The target is a bacterial protein containing a glutaredoxin domain, a small fold typically associated with thiol redox chemistry.

Target sequence: MKIILYSTGCPKCKVLKHKLEEKGIAYTENNTVDEMLSLGIVQVPVLSVDGELLDFQTANQWVNQH

The starting binder was an antibody Fv, numbered here sequentially along each chain.

Starting sequences: VH: QVQLQESGPGLVKPSETLSLTCTVSGGSISSSSYSWGWIRQPPGKGLEWIGSIFPNGKTFYNPSLKSRVTISVDTSKNQFSLKMNSMTAADTAVYYCARTKILYESDTGHIVYVIFQYWGQGTLVTVSS VL: QSALTQPPSVSGAPGQRVAISCTGSSANIGAGNEVHWYQQLPRTAPKLLIYGNSKRASGVPDRFSGSQSGTSASLVITGLQPEDEADYFCQSVDDIDNSAVFGTGTKVTVL

This is the structural model for those sequences.
């Protein structure tokens, strides 16, 4: 399972990062604006789960369940 | 390739409301990956961003103009529009519409990135008594 | 709304190098916000030239290059051509205003 957190360090970004770390979920953090834009990301944070892009609300639910 | 065309009156009286429409062709306005913006340029002067709108209605405004500007989108017509109240001679400018790309923080609304990828040809709006 | 500062004009002979500065502040370029550049040929709309500090838009010749350092950015044109005579505008985001902010513009004259 490949998990990427697309983040600018915003407050919701920090919430999601903290949850991933509390759950012990391995992830890579990506702060690269140009890469986010190339993927069609328009708002942060976004969690990628095996390439599926989840917005904050969906990502928060996903992390709570895993 | 996406093309943009401004339409609306070229002459507006002082204190009246400017209303402009941008028609998008060669692509759909409905993609959530893009937003749609208005920029103006007084004759012989620089560029000023007015605001931008996403297809879902999320809008960003230049704070210096926000109190008198409304931007809206009509995805069924592939159009977006600008209304600017209380026009004065200082608002005389060429008005451009553009496809914009915006990255923002969902909690704060902070704009991380904005770029104006494709521009209309512009329409001159003169404010004259 | 704040503006990014550019020289009003620069000039060069065909084949020469010109550089256009774009000076911002800690609230915009100095905050790490990327710089984009637009070319406006006489009596036309602006056209995206450089984005993300240094990336060329599609169809833009490699004689155009951009860079950013500190609170400033630069557009360099090498091998200056007559068709490069235009106005050039830099653009970034200002964090205080939460707004796109443009430079004051630079007219490039080809001698």
């Amino acid at each position: 399972m490949k998990i990427i957190l697309y983040s600018t360090g915003c407050p919701k970004c920090k919430v999601l990062k903290h949850k991933l770390e509390e759950k012990g979920i391995a992830y890579t953090e990506n702060n690269t604006v140009d890469e986010m834009l190339s993927l069609g990301i328009v708002q942060v944070p976004v969690l990628s789960v095996d390439g599926e892009l989840l917005d904050f609300q969906t990502a928060n639910q996903w992390v709570n369940q895993h | 390739q996406v093309q943009l065309q401004e339409s609306g009156p070229g002459l507006v009286k002082p204190s009246e409301t400017l209303s402009l429409t941008c028609t998008v062709s060669g692509g759909s306005i409905s993609s959530s990956s893009y937003s749609w913006g208005w920029i103006r340029q007084p004759p012989g002067k620089g560029l000023e961003w007015i605001g931008s709108i996403f297809p879902n209605g999320k809008t960003f405004y230049n704070p210096s103009l926000k109190s008198r500007v409304t931007i809206s989108v009509d995805t069924s017509k592939n159009q977006f529009s600008l209304k600017m109240n209380s026009m004065t001679a200082a608002d005389t400018a060429v008005y451009y519409c553009a496809r914009t790309k915006i990255l923002y923080e969902s909690d704060t609304g902070h704009i991380v990135y904005v770029i104006f990828q494709y521009w209309g040809q512009g329409t001159l709006v003169t404010v004259s008594s | 709304q704040s503006a990014l500062t550019q020289p009003p004009s620069v000039s060069g002979a065909p084949g020469q190098r010109v550089a256009i500065s774009c000076t911002g502040s800690s609230a915009n370029i100095g905050a790490g916000n990327e710089v984009h550049w637009y070319q406006q040929l006489p009596r036309t709309a602006p056209k995206l030239l450089i984005y993300g500090n240094s990336k060329r838009a599609s169809g833009v010749p490699d004689r155009f290059s951009g860079s950013q350092s500190g609170t400033s950015a630069s557009l360099v044109i090498t091998g200056l051509q007559p068709e490069d005579e235009a106005d050039y505008f830099c653009q970034s985001v200002d964090d205080i205003d939460n707004s796109a902010v443009f430079g004051t513009g630079t007219k490039v004259t080809v001698l």

The site takes in the target's loop from Gly40 to Pro45, the stretch from Thr8 to Lys12, and a helix carrying Val33, Asp34 and Leu37. Heavy CDR-H3 made most of the starting contacts, with heavy Tyr104 and Ser106 hydrogen-bonding to the loop's backbone. Light Lys55 formed a salt bridge with target Asp34.

Nothing was tested in the lab: all structures and effects on binding are computed predictions. Each candidate was made from the best design so far, the parent sequence, and replaced it only by ranking higher.

## Candidate 1: two CDR-H3 positions

Heavy I102F + Y104L ranked far lower than the parent sequence. Phe102 pressed against target Val42, which isoleucine had only grazed. Leu104 kept the backbone hydrogen bonds but lost tyrosine's packing with Val42 and its hydrogen bond to target Gln43. Heavy Phe54 also lost Val42, so the new ring may have disturbed the fit there.

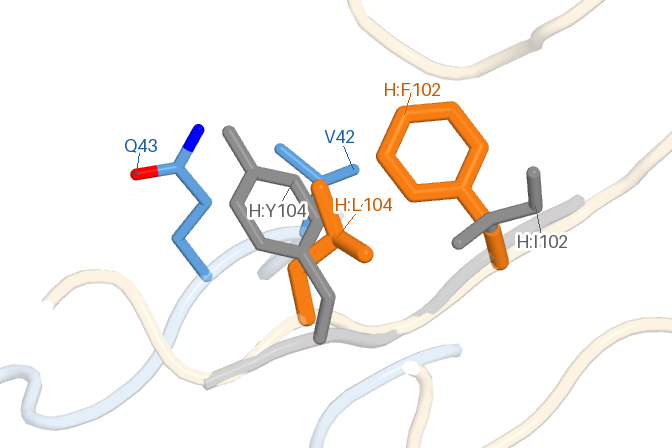
Heavy I102F + Y104L beside target Val42 and Gln43, with old side chains gray, new ones orange and target residues blue. Each close-up shows one of several predicted models, with close polar atoms joined by dashes; only those that persist from model to model count as bonds in the text.

## Candidate 2: leucine in CDR-H1

Heavy S32L was predicted to be neutral. Like serine, leucine only brushed target Val42, so its extra hydrophobic surface apparently found little to cover.

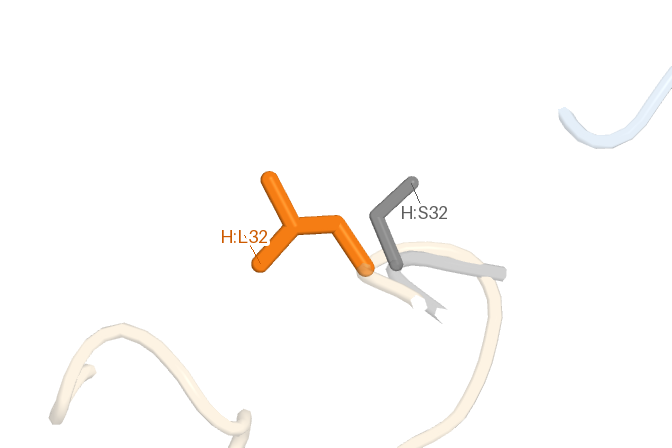
Heavy S32L, with no target residue near enough to draw.

## Candidate 3: tyrosine in CDR-H1

With heavy S32Y, predicted binding was essentially unchanged. The ring stayed at the fringe of target Val42. Elsewhere, heavy Lys101 gained a hydrogen bond to the backbone of target Leu37, without evident benefit.

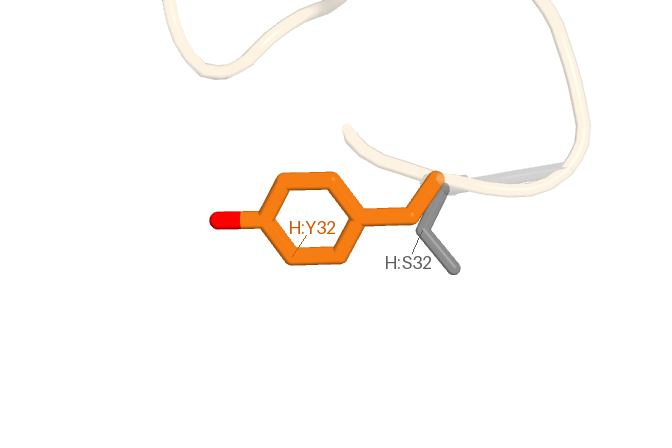
Heavy S32Y, with no target residue in drawing range.

## Candidate 4: methionine and phenylalanine

Heavy S33M + K101F was predicted to weaken binding. Met33 settled against target Gly40, which serine had skimmed, and Phe101 took over lysine's contact with target Leu37. Added packing thus brought no reward. Losing lysine's charged, hydrogen-bonding tip may have mattered, although either edit could be responsible.

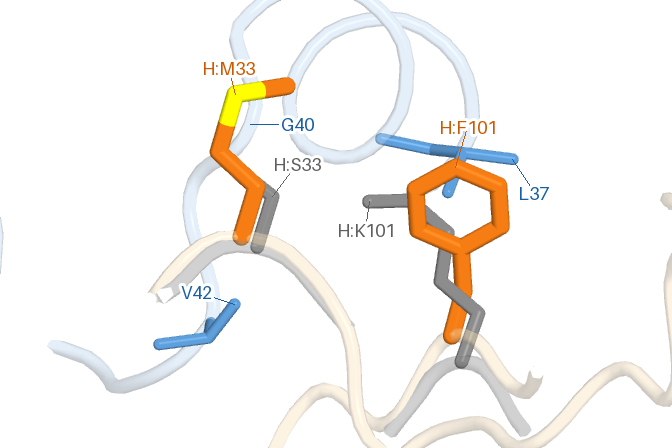
Heavy S33M + K101F near target Leu37, Gly40 and Val42.

## Candidate 5: positions 34 and 107

Heavy Y34L + D107G ranked higher and became the parent sequence. Neither residue at heavy 34 touched the target consistently, and Gly107 gave up most of aspartate's contact with target Lys12. Heavy Ser33 now met target Gly40 and heavy Lys101 bonded to the Leu37 backbone, while heavy Glu105 and Ser106 lost hydrogen bonds. Glycine may have eased the CDR-H3 turn, but the contacts offer no clear explanation, and neither edit was tested alone.

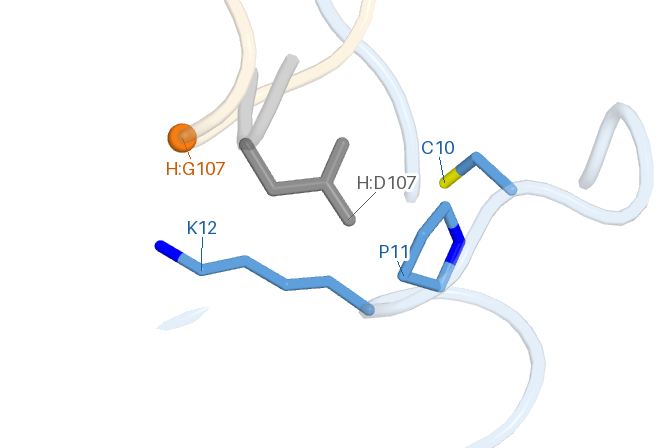
Heavy D107G beside target Cys10, Pro11 and Lys12.

## Candidate 6: valine and phenylalanine

Heavy I102V + Y104F left the ranking about level. Val102 stayed as peripheral as isoleucine. Phe104 lost tyrosine's packing with target Val42 and Gln43 but preserved the backbone hydrogen bonds to Val42 and Val44, hinting that the main chain matters most here. New contacts from heavy Glu105 to target Pro11 and Lys12 may also have compensated.

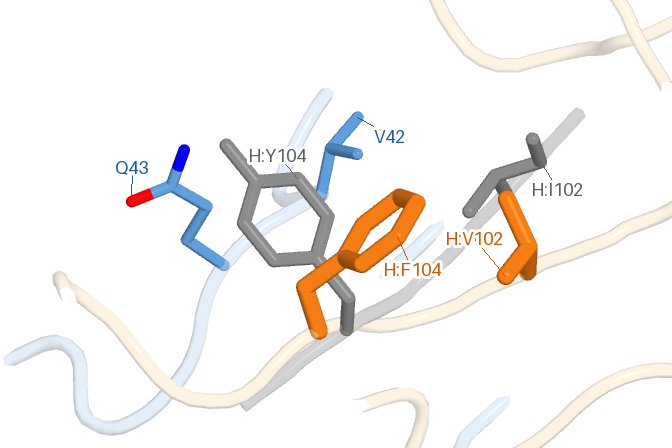
Heavy I102V + Y104F next to target Val42 and Gln43.

## Candidate 7: two branched side chains

Predicted binding was weaker with heavy K101V + S106T. Thr106 added contact with target Lys12 and hydrogen bonds to Gln43 and Val44. The short, nonpolar Val101 scarcely reached target Leu37 and could not reproduce lysine's hydrogen bond. Both candidates that replaced Lys101 had fallen back, suggesting a preference for lysine, though each carried another edit.

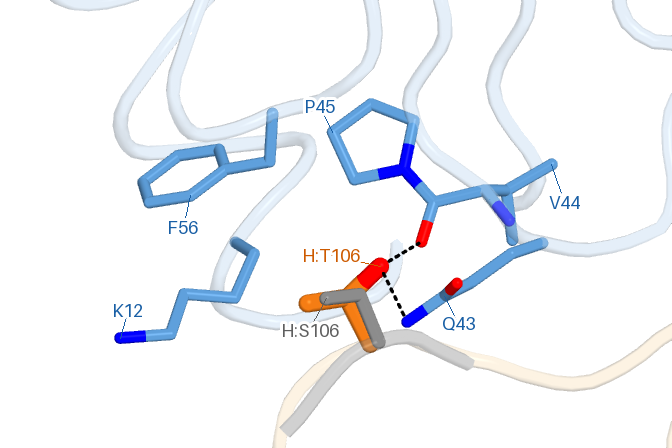
Heavy S106T among target Lys12, Gln43, Val44, Pro45 and Phe56.

## Candidate 8: glycine and methionine

Heavy S32G + G107M was predicted to be deleterious. Position 32 remained marginal to target Val42, while Met107 restored contact with target Lys12 and heavy Ser106 regained its lost interactions. This resembled the arrangement before candidate 5, so the loss may reflect giving up glycine's flexibility at 107, though S32G could have contributed.

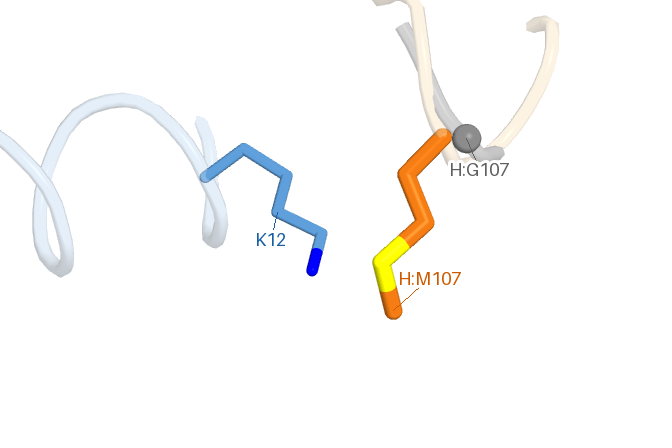
Heavy G107M beside target Lys12.

## Candidate 9: isoleucine and glutamine

Heavy S33I + G107Q ranked lower. Ile33 extended serine's contact with target Gly40 to Val42, and Gln107 leaned on target Lys12, with heavy Ser106 responding as in candidate 8. Aspartate, methionine and glutamine at 107 had now all appeared in designs ranked below the glycine version. That points toward glycine, but every comparison involved a second edit.

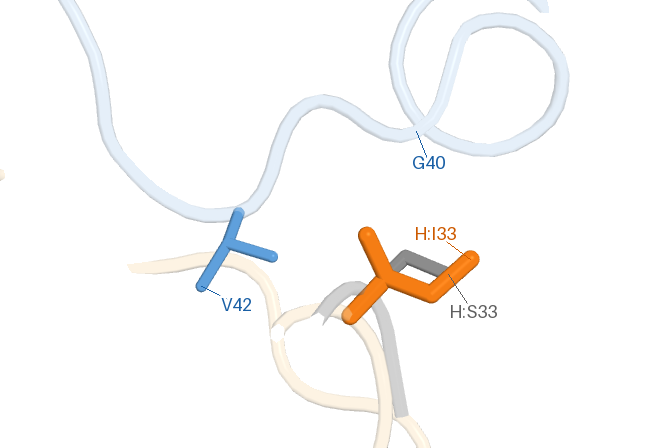
Heavy S33I near target Gly40 and Val42.

## Candidate 10: position 112

Heavy V112L was predicted to strengthen binding and joined Y34L + D107G in the parent sequence. Valine had rested against target Thr8, and the longer leucine also reached Cys10, plausibly filling spare room. Heavy Glu105 and Ser106 gained hydrogen bonds to target Lys12, although heavy Lys101 lost its bond to Leu37. With just one edit, the gain can be assigned to leucine, including its effects on neighbors.

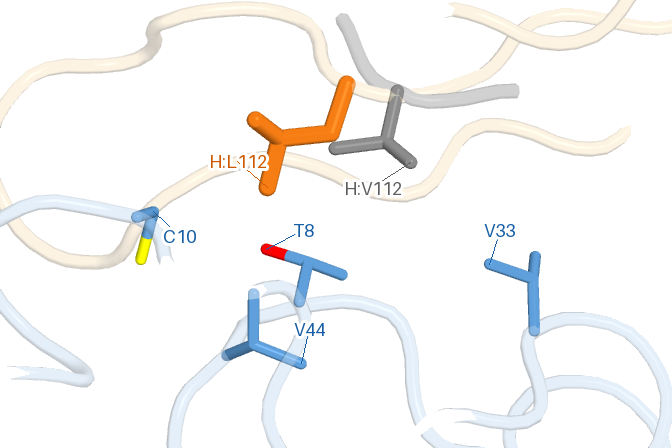
Heavy V112L among target Thr8, Cys10, Val33 and Val44.

## Candidate 11: isoleucine in CDR-H1

Heavy S32I ranked below the parent sequence. Isoleucine grazed target Val42 just as serine had, so the contacts leave the drop unexplained. Since leucine and tyrosine were tolerated in an earlier background, branching close to the backbone is a likelier cause than size.

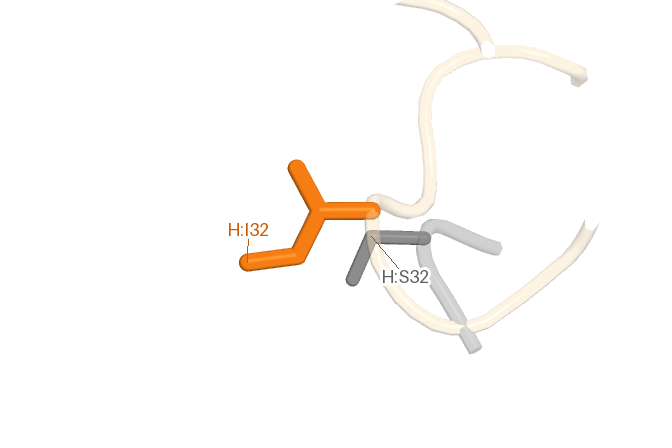
Heavy S32I, with no target residue close enough to show.

## Candidate 12: two aromatic edits

Predicted binding was far weaker for heavy F54Y + L103W. The complex could not be modelled reliably, leaving the new contacts unknown. In the parent, Phe54 lay against target Val42 and Leu103 nestled among target Val33, Ile41, Val42 and Val44. Tryptophan may be too large for that hydrophobic hollow, though the added hydroxyl at 54 could share the blame.

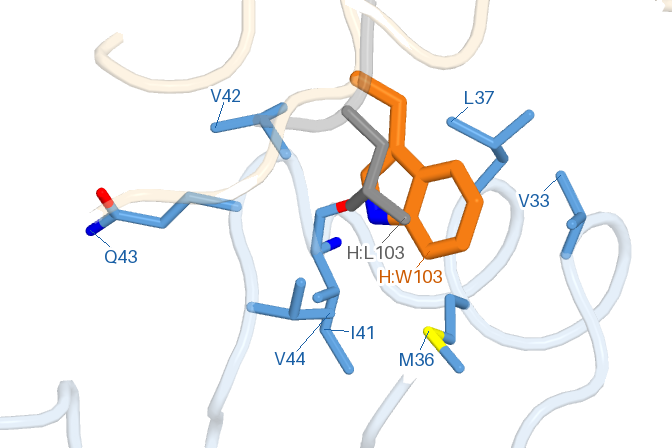
Heavy L103W amid target Val33, Met36, Leu37 and Ile41 through Val44.

## Candidate 13: a charge reversal

Heavy E105K was predicted to be strongly deleterious, and no dependable binding arrangement emerged. Glutamate had lain along target Cys10, Pro11 and Lys12, hydrogen-bonding to the Lys12 backbone. Backbone amides at the start of a helix often welcome a negative group. Lysine would likely forfeit that interaction and bring positive charge near Lys12.

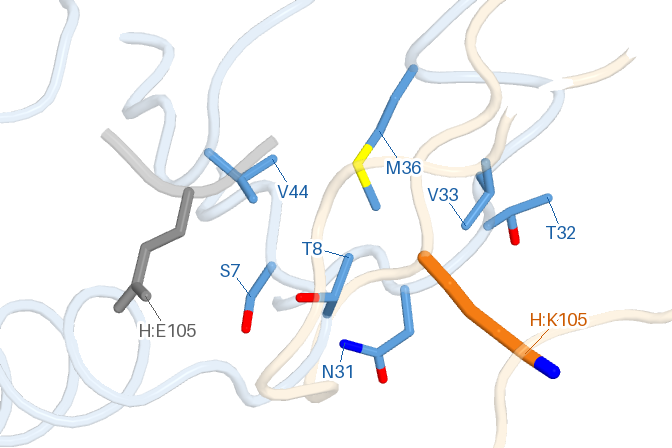
Heavy E105K laid onto the parent's pose, near target Ser7, Thr8, Val33, Met36 and Val44.

## Candidate 14: an isomer swap

Heavy I102L was predicted to weaken binding. Isoleucine had lightly touched target Leu37 and Val42, whereas leucine brushed only Val42. So small a change explains little. Valine was tolerated in candidate 6 and phenylalanine accompanied a large drop in candidate 1, so a β-branched residue may help keep this strand extended.

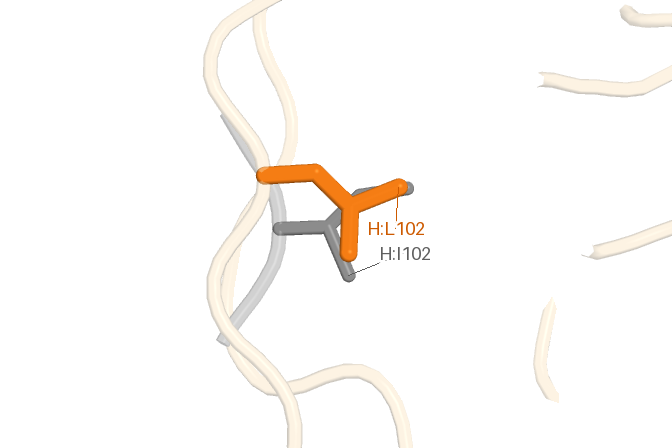
Heavy I102L, with no target residue near enough to appear.

## Candidate 15: position 104

Heavy Y104L alone was predicted to be neutral. Leucine lost the packing with target Val42 and the hydrogen bond to Gln43, yet retained its packing with Gln43 and the backbone bonds to Val42 and Val44. This supports a mainly backbone role for 104. It also makes I102F the likelier cause of candidate 1's drop, although the parent sequence had since changed.

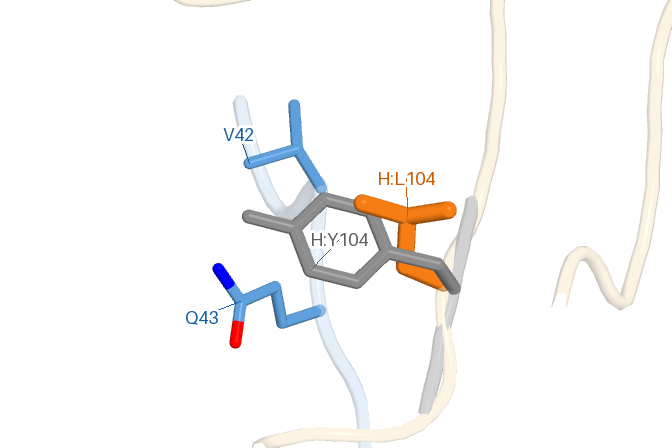
Heavy Y104L beside target Val42 and Gln43.

## Candidate 16: an edit in each chain

Heavy E105D + light Y51S ranked lower. Asp105 kept the charge and the contact with target Cys10 but lost Pro11 and Lys12, and heavy Leu112 slipped off Cys10. Light Ser51, in the framework, lost tyrosine's faint contact with target Asp34. Glutamate's reach therefore seems to matter alongside its charge, though the light edit may have contributed.

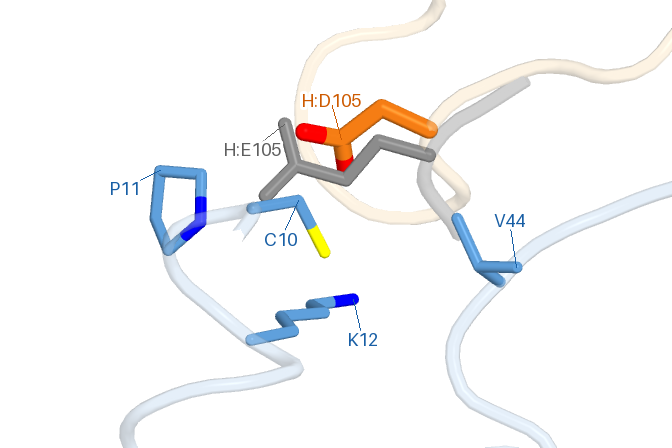
Heavy E105D near target Cys10, Pro11, Lys12 and Val44.

## What this target wants

The best design was candidate 10, carrying heavy Y34L + D107G + V112L. It ranked far higher than the start, with a confidently predicted interface.

Final sequences: VH: QVQLQESGPGLVKPSETLSLTCTVSGGSISSSSLSWGWIRQPPGKGLEWIGSIFPNGKTFYNPSLKSRVTISVDTSKNQFSLKMNSMTAADTAVYYCARTKILYESGTGHILYVIFQYWGQGTLVTVSS VL: QSALTQPPSVSGAPGQRVAISCTGSSANIGAGNEVHWYQQLPRTAPKLLIYGNSKRASGVPDRFSGSQSGTSASLVITGLQPEDEADYFCQSVDDIDNSAVFGTGTKVTVL

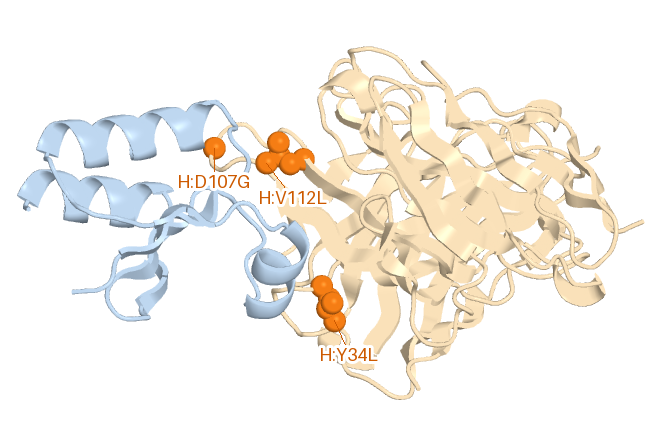
The final complex, with the target pale blue, the binder pale orange and side chains changed from the start as orange spheres.

The predictions favor a CDR-H3 that pairs with the target's backbone at Val42 and Val44 through heavy 104 and 106, with tyrosine, phenylalanine or leucine tolerated at 104. Around this, they favor leucine at heavy 103 in the hydrophobic hollow, leucine at 112 reaching Thr8 and Cys10, and glutamate at 105 beside Lys12. Support is less direct for lysine at heavy 101, a β-branched residue at 102, glycine at 107 and leucine at 34. Heavy Phe54 on Val42, heavy Tyr113 on Val33 and Leu37, and the salt bridge from light Lys55 to Asp34 rounded out the modelled interface.

They argue against lysine at heavy 105, leucine at 102 and isoleucine at 32. On paired edits only, they also discourage aspartate at 105, phenylalanine at 102, and the larger aromatics tried at 103 and 54. Enlarging heavy 32 or 33 brought no predicted gain, even where it added contact with the target.